# Exploring a minibinder against the TIR domain of interleukin-1 receptor-like 2

The target, the TIR domain of human interleukin-1 receptor-like 2: KLYDAYVLYPKPHKESQRHAVDALVLNILPEVLERQCGYKLFIFGRDEFPGQAVANVIDENVKLCRRLIVIVVPESLGFGLLKNLSEEQIAVYSALIQDGMKVILIELEKIEDYTVMPESIQYIKQKHGAIRWHGDFTEQSQCMKTKFWKTVRYHM

The starting binder, 70 residues long: QTLPERILSLYLQRENILRSRDLSEADKREFKRLYRQFLSAYVQYEKENPGEDGEQSALYRVFRDYRRSQ

Predicted structure:
Amino acid sequence: KLYDAYVLYPKPHKESQRHAVDALVLNILPEVLERQCGYKLFIFGRDEFPGQAVANVIDENVKLCRRLIVIVVPESLGFGLLKNLSEEQIAVYSALIQDGMKVILIELEKIEDYTVMPESIQYIKQKHGAIRWHGDFTEQSQCMKTKFWKTVRYHM
Amino acid sequence: QTLPERILSLYLQRENILRSRDLSEADKREFKRLYRQFLSAYVQYEKENPGEDGEQSALYRVFRDYRRSQ
């Protein structure tokens, strides 16, 4: 596989959530998983070819990855959301049809009720579990030896 | 049936398969079959509606209308 993980992440309307998601996905994940651990990530918005957000390209890019990393916050992956409809639907389903594809579900905030999430996310939660993020920029959250990162690395 | 309606129907059929959680090998084969049809239909939609964006798309409206009817 060309990449170790495809990173699927939401663009929440709530600015505090959006800021937290962007910080984790664009700053912390590259620092810890790429620079410190040596994994190669595919991050949409960073690694896509210009002008290429089409369903076939998303499907092909997920197939180049060993894992799918899904970032969730409450109300972040809803049916009928927004401009990212194709990415959410294609990326998740492309991963689910691949034998041996492991999905790493990361919760940035506690999800009280998964029954409001798409069935695909509920299925992922049941089959693969979830890992709760508790860190921020000002903590030692960027050390690959923390419990959170050891758990993520175990599933990589 | 319009193409957006077909795409929604395929999406819902796949979501329904996942509700069982313990998928048989037959369930997995059907999920893959439906995904291939969904991807093909979605690609066709993109070709017929180049540059379509956001909440103004017919596809977005079909999904939104379905969600509101639930």

The binder's three helices cover a site centred on target Ile90, Tyr93 and Ile97. Around these lie target Ala55 and Asp59, a stretch from Glu119 to Gln126, and a loop carrying Phe79. Nothing here is measured; all structures and binding outcomes are computed. Each mutant is made from, and compared with, the current lead, initially the starting binder.

## 1. Y42F/R61A

Binder Tyr42 touches target Ala55 and hydrogen-bonds to the Ser86 backbone; binder Arg61 has no lasting contact. What does Y42F/R61A do to engagement?

Probably nothing, and the current lead stays. Phe42 keeps the packing without the hydrogen bond, suggesting that the ring matters more than its hydroxyl.

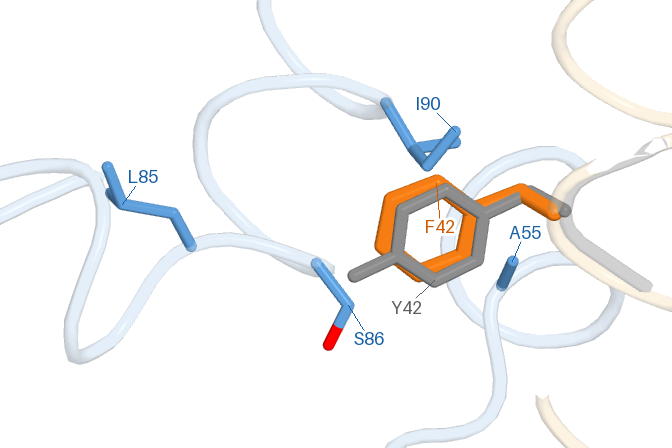
Y42F, with the old side chain gray, the new one orange, and target Ala55, Leu85, Ser86 and Ile90 blue. Dashes in these pictures mark polar contacts in a single prediction; the text follows the consensus of the predictions, so the two can differ.

## 2. R19K/F31L/R67Q

Binder Arg19 forms a salt bridge with target Glu119, Phe31 rests on target Tyr93, Leu96 and Ile97, and Arg67 on target Phe79. How would affinity compare after R19K/F31L/R67Q?

Predicted affinity is higher, and this becomes the current lead. Lys19 touches Glu119 without the bridge, Leu31 keeps Tyr93 and Ile97, and Gln67 grazes target Leu82. These sparser contacts do not explain the gain.

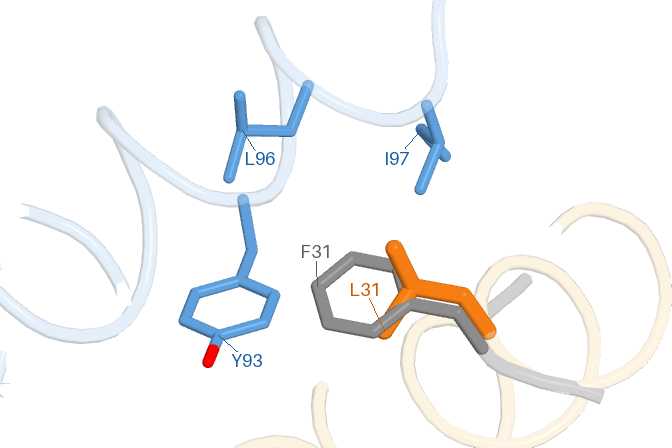
F31L beside target Tyr93, Leu96 and Ile97.

## 3. Y42V/E46M/Q67E

Binder Tyr42 and Glu46 hydrogen-bond to the target backbone at Ser86 and Ala55, while Gln67 grazes target Leu82. Does Y42V/E46M/Q67E impair binding?

Yes, predicted binding suffers badly. The binder sits differently, with Val42 on target Tyr93, Met46 on target Leu85, and Glu67 bonded to target Tyr93 and Ser120. Losing both second-helix anchors may allow the rearrangement.

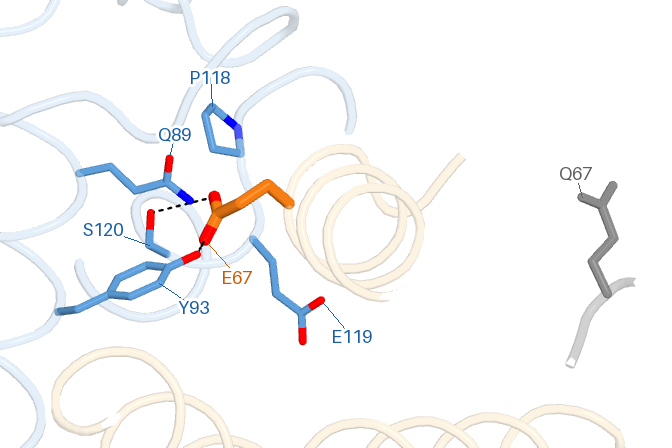
Q67E near target Tyr93, Glu119 and Ser120, with the old binder overlaid on the new pose.

## 4. R14K/K32D

Binder Arg14 hydrogen-bonds to target Gln89 and touches Tyr93; binder Lys32 touches target Ile97 and pairs with Asp99. Is R14K/K32D affinity-enhancing, affinity-reducing or neutral?

It is predicted to be affinity-enhancing, and both changes carry forward. Lys14 keeps both partners, while Asp32 only brushes Ile97. The salt bridge seems dispensable, but the source of the gain is unclear.

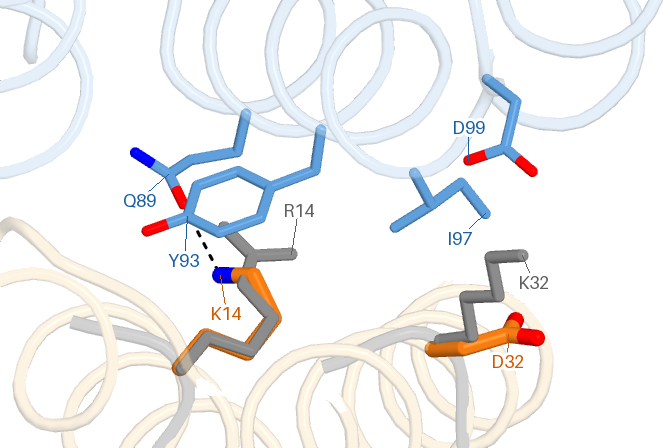
R14K/K32D with target Gln89, Tyr93, Ile97 and Asp99.

## 5. Y35L/Y66M/Q67Y

Binder Tyr35 lies among target Ile90, Tyr93, Ser94 and Ile97 and hydrogen-bonds to Asp59. Binder Gln67 and, faintly, Tyr66 touch target Phe79. Does Y35L/Y66M/Q67Y bring stronger binding?

No, predicted binding weakens greatly, and no reliable placement emerges. Leucine lacks the ring and hydroxyl of Tyr35, a plausible cause, though the other changes may contribute.

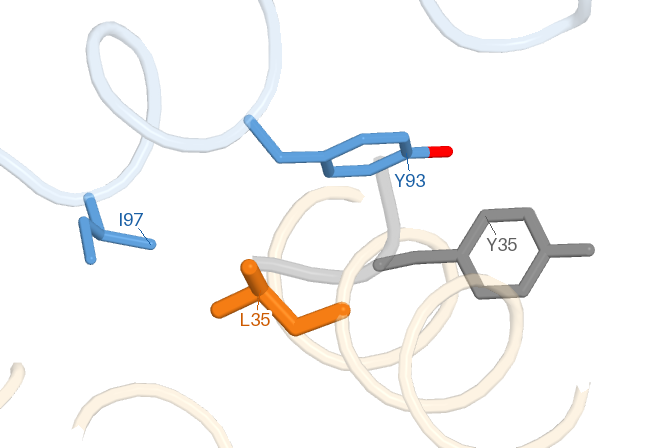
Y35L near target Tyr93 and Ile97, with the old binder overlaid on the new pose.

## 6. K14I/E15Y

Binder Lys14 hydrogen-bonds to target Gln89, and Glu15 to target Tyr93 and the backbone of Glu119 and Ser120. What follows from K14I/E15Y?

Probably no change in engagement. Ile14 touches Tyr93, and Tyr15 lies against Glu119. The binder shifts, and new hydrogen bonds from its Tyr11 may offset those lost.

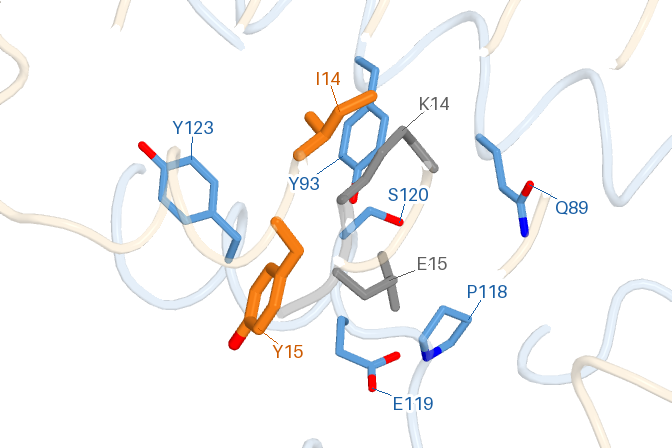
K14I/E15Y with target Gln89, Tyr93, Glu119 and Ser120.

## 7. V43T/Q67S

Binder Val43 touches target Asn56, and Gln67 touches target Phe79. How would a version differing only by V43T/Q67S compare?

Expected affinity is roughly unchanged. Thr43 hydrogen-bonds to Asn56, and Ser67 still meets Phe79. The new bond may merely replace one with water.

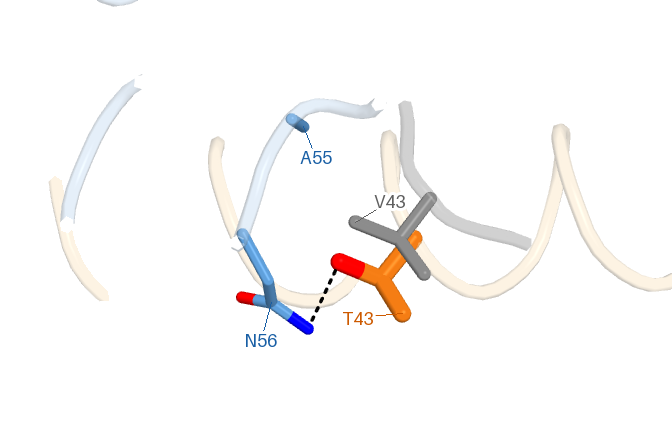
V43T beside target Ala55 and Asn56.

## 8. L31F/Q67R

Binder Leu31 sits against target Tyr93 and Ile97, and Gln67 against target Phe79. Does L31F/Q67R impair binding?

Yes, modelled binding is impaired. Phe31 regains target Leu96, while Arg67 leaves Phe79 and skims nearby residues. This reverses part of mutant 2, suggesting that Leu31, Gln67 or both help, even though phenylalanine reaches more of the target.

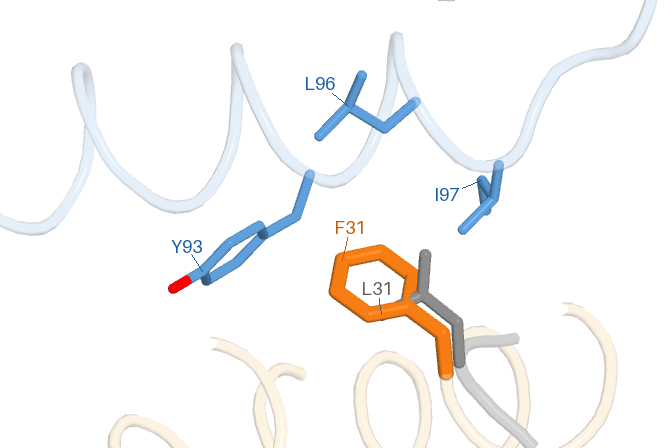
L31F beside target Tyr93, Leu96 and Ile97.

## 9. K19H/E55K

Binder Lys19 touches target Glu119, and Glu55, in a binder loop, grazes target His13. How should K19H/E55K be classed for affinity?

As neutral, by prediction. His19 adds a hydrogen bond to Glu119, and Lys55 finds no stable partner. Both positions appear tolerant.

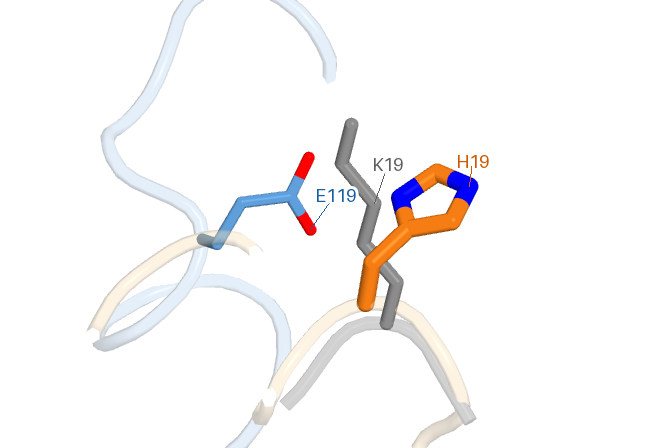
K19H beside target Glu119.

## 10. E15H/Y42N

Binder Glu15 bonds to target Tyr93, Glu119 and Ser120, while Tyr42 rests on target Ser86. Does E15H/Y42N strengthen binding?

No, computed binding is far weaker, and the binder cannot be placed with confidence. Since Glu15 is replaceable in mutant 6, suspicion falls on exchanging the ring at 42 for small, polar asparagine.

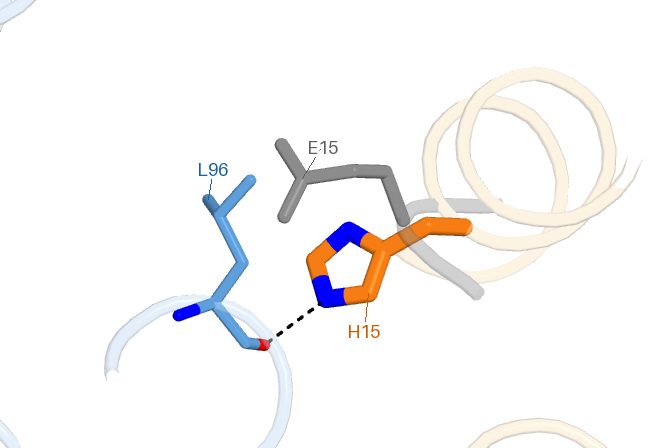
E15H near target Leu96, with the old binder overlaid on the new pose.

## 11. E15K/F63I

Binder Glu15 holds the target backbone at Glu119 and Ser120; binder Phe63 contacts target Phe79, Leu82 and Leu85. How does E15K/F63I affect engagement?

Probably very little. Lys15 touches Glu119 without those hydrogen bonds, and Ile63 meets target Leu81. This hydrophobic edge of the site may accept more than one shape.

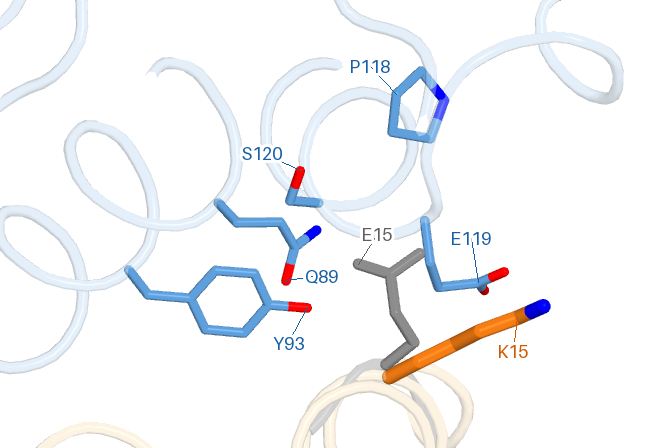
E15K with target Tyr93, Pro118, Glu119 and Ser120.

## 12. Y11F/L39I

Binder Tyr11 touches target Phe79 and Gln89, and Leu39 spans target Ala55, Asp59 and Ile90. Where would Y11F/L39I stand against the current lead?

Its predicted affinity is lower. Phe11 keeps only Gln89, and Ile39 only Ile90. Isoleucine branches nearer the backbone and may fill leucine's space poorly, although the changes are not separated here.

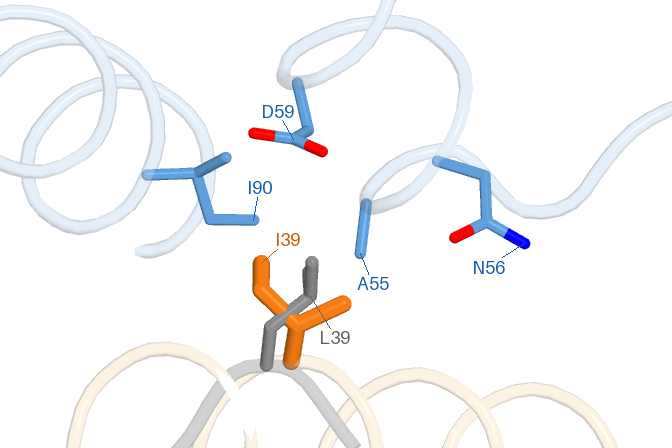
L39I with target Ala55, Asn56, Asp59 and Ile90.

## 13. Y11F/D32Y

Binder Tyr11 meets target Phe79 and Gln89, while Asp32 hardly reaches target Ile97. Does Y11F/D32Y impair binding?

No, binding is expected to stay intact. Phe11 keeps both partners, and Tyr32 settles against Ile97. Unless Tyr32 masks a cost, this points to L39I as the problem in mutant 12.

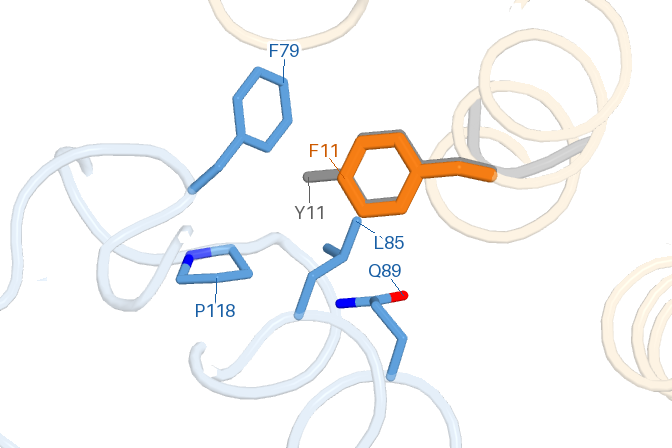
Y11F with target Phe79, Leu85, Gln89 and Pro118.

## 14. K14M/Y35A

Binder Lys14 contacts target Gln89 and Tyr93; binder Tyr35 links target Asp59 to the helix bearing Ile90 and Ile97. Is K14M/Y35A enhancing, reducing or neutral?

The prediction is affinity-reducing. Met14 keeps Tyr93, which Ala35 scarcely reaches. A methyl group probably leaves much of the tyrosine's space unfilled, and it cannot bond to Asp59.

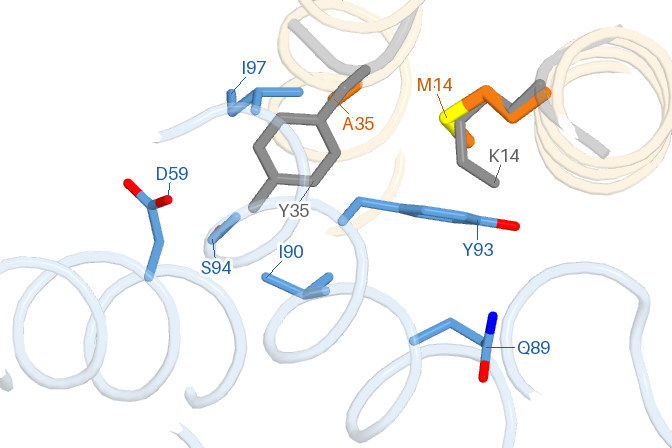
K14M/Y35A with target Asp59, Gln89, Ile90, Tyr93 and Ile97.

## 15. Y35Q/E46V/Y60I

Binder Tyr35 hydrogen-bonds to target Asp59 and Glu46 to the target's Ala55 backbone, while Tyr60 touches target Leu82. Does Y35Q/E46V/Y60I bind more strongly?

No, predicted binding falls sharply, leaving no trustworthy pose. Every mutant lacking Tyr35 fares worse, which implicates that residue, though it is never changed alone.

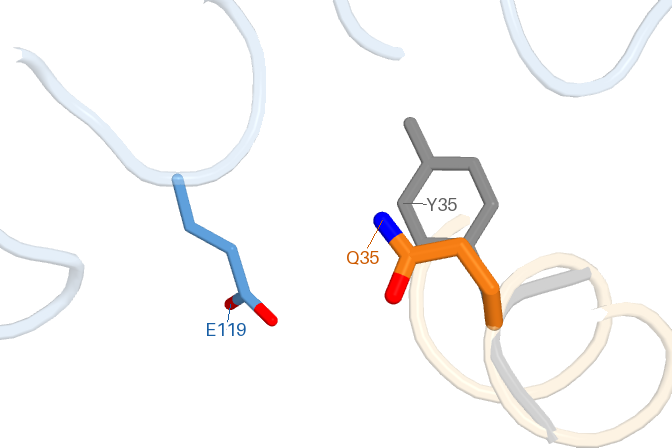
Y35Q near target Glu119, with the old binder overlaid on the new pose.

## 16. Y11T/E15H/Q67R

Binder Tyr11 and Gln67 share target Phe79, and Glu15 bonds to target Tyr93, Glu119 and Ser120. What is the consequence of Y11T/E15H/Q67R?

Engagement probably stays the same. Thr11 brushes target Gln89, His15 touches Glu119, and Arg67 has no lasting contact. Tolerance of E15H and Q67R here makes Y42N and L31F the likelier causes in mutants 10 and 8.

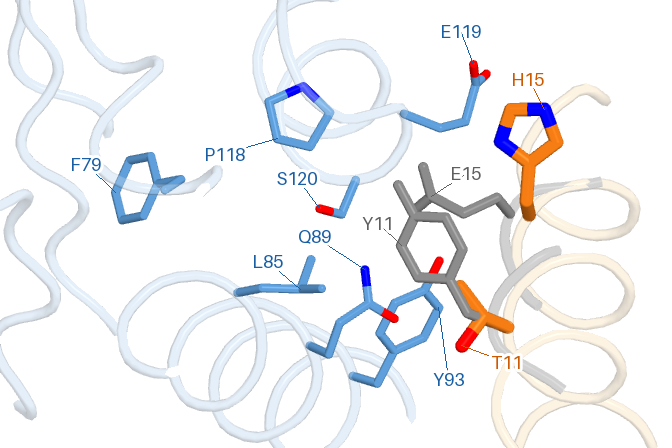
Y11T/E15H with target Phe79, Gln89, Tyr93 and Glu119.

## 17. L31F/F38I/Y42F

Binder Leu31 touches target Tyr93 and Ile97, Phe38 covers target Gln89 and Ile90, and Tyr42 meets target Ser86. How would affinity compare after L31F/F38I/Y42F?

It is predicted to be far lower. Phe31 adds target Leu96, Ile38 only grazes Gln89, and Phe42 extends onto Gln89 and Ile90. Since Y42F is tolerated in mutant 1, losing the ring at 38 probably compounds a cost from L31F.

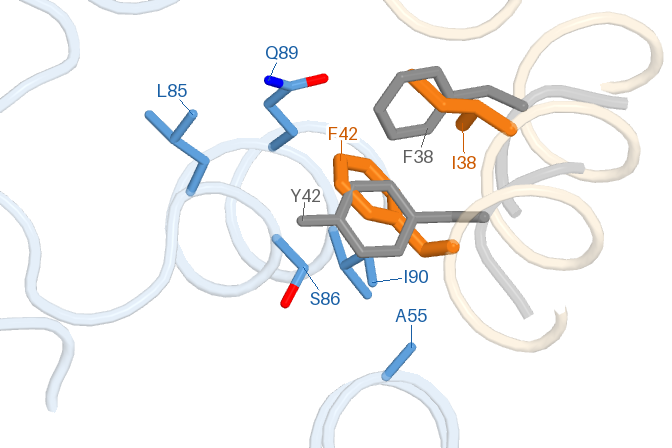
F38I/Y42F with target Ser86, Gln89 and Ile90.

## 18. K14M/F38Y

Binder Lys14 bonds to target Gln89 and leans on Tyr93; binder Phe38 lies over target Gln89 and Ile90. Does K14M/F38Y impair binding?

No, predicted binding improves, making this the current lead. Met14 rests on Tyr93 and Tyr38 on Ile90, while binder Tyr42 and Glu46 gain contacts with target Ala55 and Ala53. Methionine may suit the aromatic neighbour, and tyrosine preserves a ring at 38, but neither earns the credit alone.

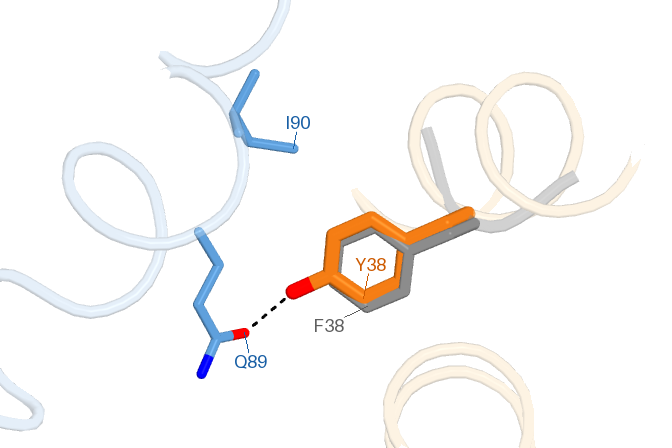
F38Y beside target Gln89 and Ile90.

## 19. L18F/R21H/E46L

Binder Leu18 nestles among target Tyr93, Glu119, Ser120 and Tyr123. Binder Arg21 pairs with target Glu119 and bonds to Gln122 and Gln126; binder Glu46 holds the target backbone at Val54 and Ala55. Does L18F/R21H/E46L enhance, reduce or preserve affinity?

It is computed to be neutral, and is not kept. Phe18 adds target Leu96, His21 keeps Gln126 but loses the salt bridge, and Leu46 makes only faint contact. A new bridge from binder Asp22 to target Lys127 may help offset the losses.

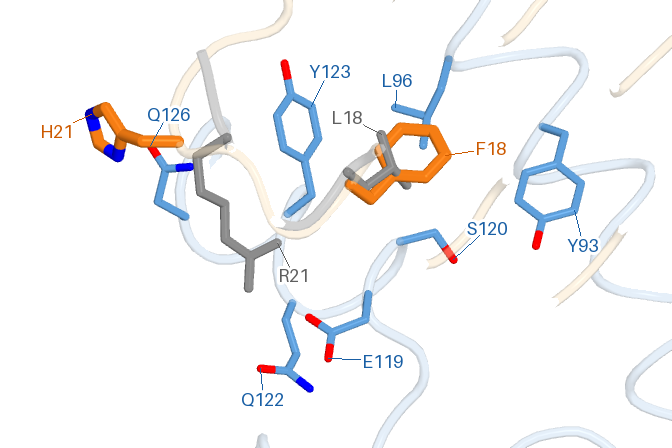
L18F/R21H with target Tyr93, Leu96, Glu119, Tyr123 and Gln126.

## What does this target want from a binder?

The best design combines mutants 2, 4 and 18, giving R14M/R19K/F31L/K32D/F38Y/R67Q. It is predicted to bind far better than the start, with a confidently modelled interface.

Its sequence: QTLPERILSLYLQMENILKSRDLSEADKRELDRLYRQYLSAYVQYEKENPGEDGEQSALYRVFRDYQRSQ

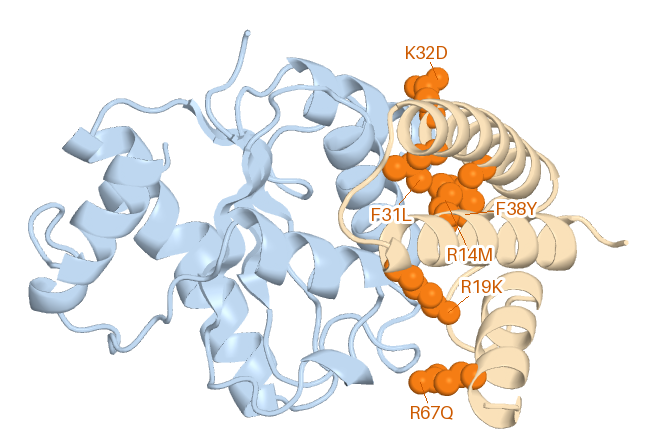
The final complex, with the target pale blue, the binder pale orange and side chains that differ from the start as orange spheres.

The predictions favor an interface carried by the binder's second helix, although changes always come in groups, so each preference is an inference. They favor tyrosine at 35, packing along the target's Ile90 to Ile97 stretch while bonding to Asp59, and aromatic rings at 38 and 42 over target Ile90 and Ser86. Leucine suits both 31, beside target Tyr93 and Ile97, and 39, between target Ala55 and Ile90.

The flanks allow more freedom. Binder Met14 and Leu18 cover target Tyr93, and binder Glu15 and Arg21 make polar contacts around target Glu119, but each can be replaced in some combination without predicted loss. So can binder positions 11, 19, 32, 43, 63 and 67.

The predictions argue against replacing Tyr35, removing the rings at 38 or 42, and placing phenylalanine at 31 or isoleucine at 39. They favor preserving this central fit over adding hydrogen bonds or salt bridges at the rim.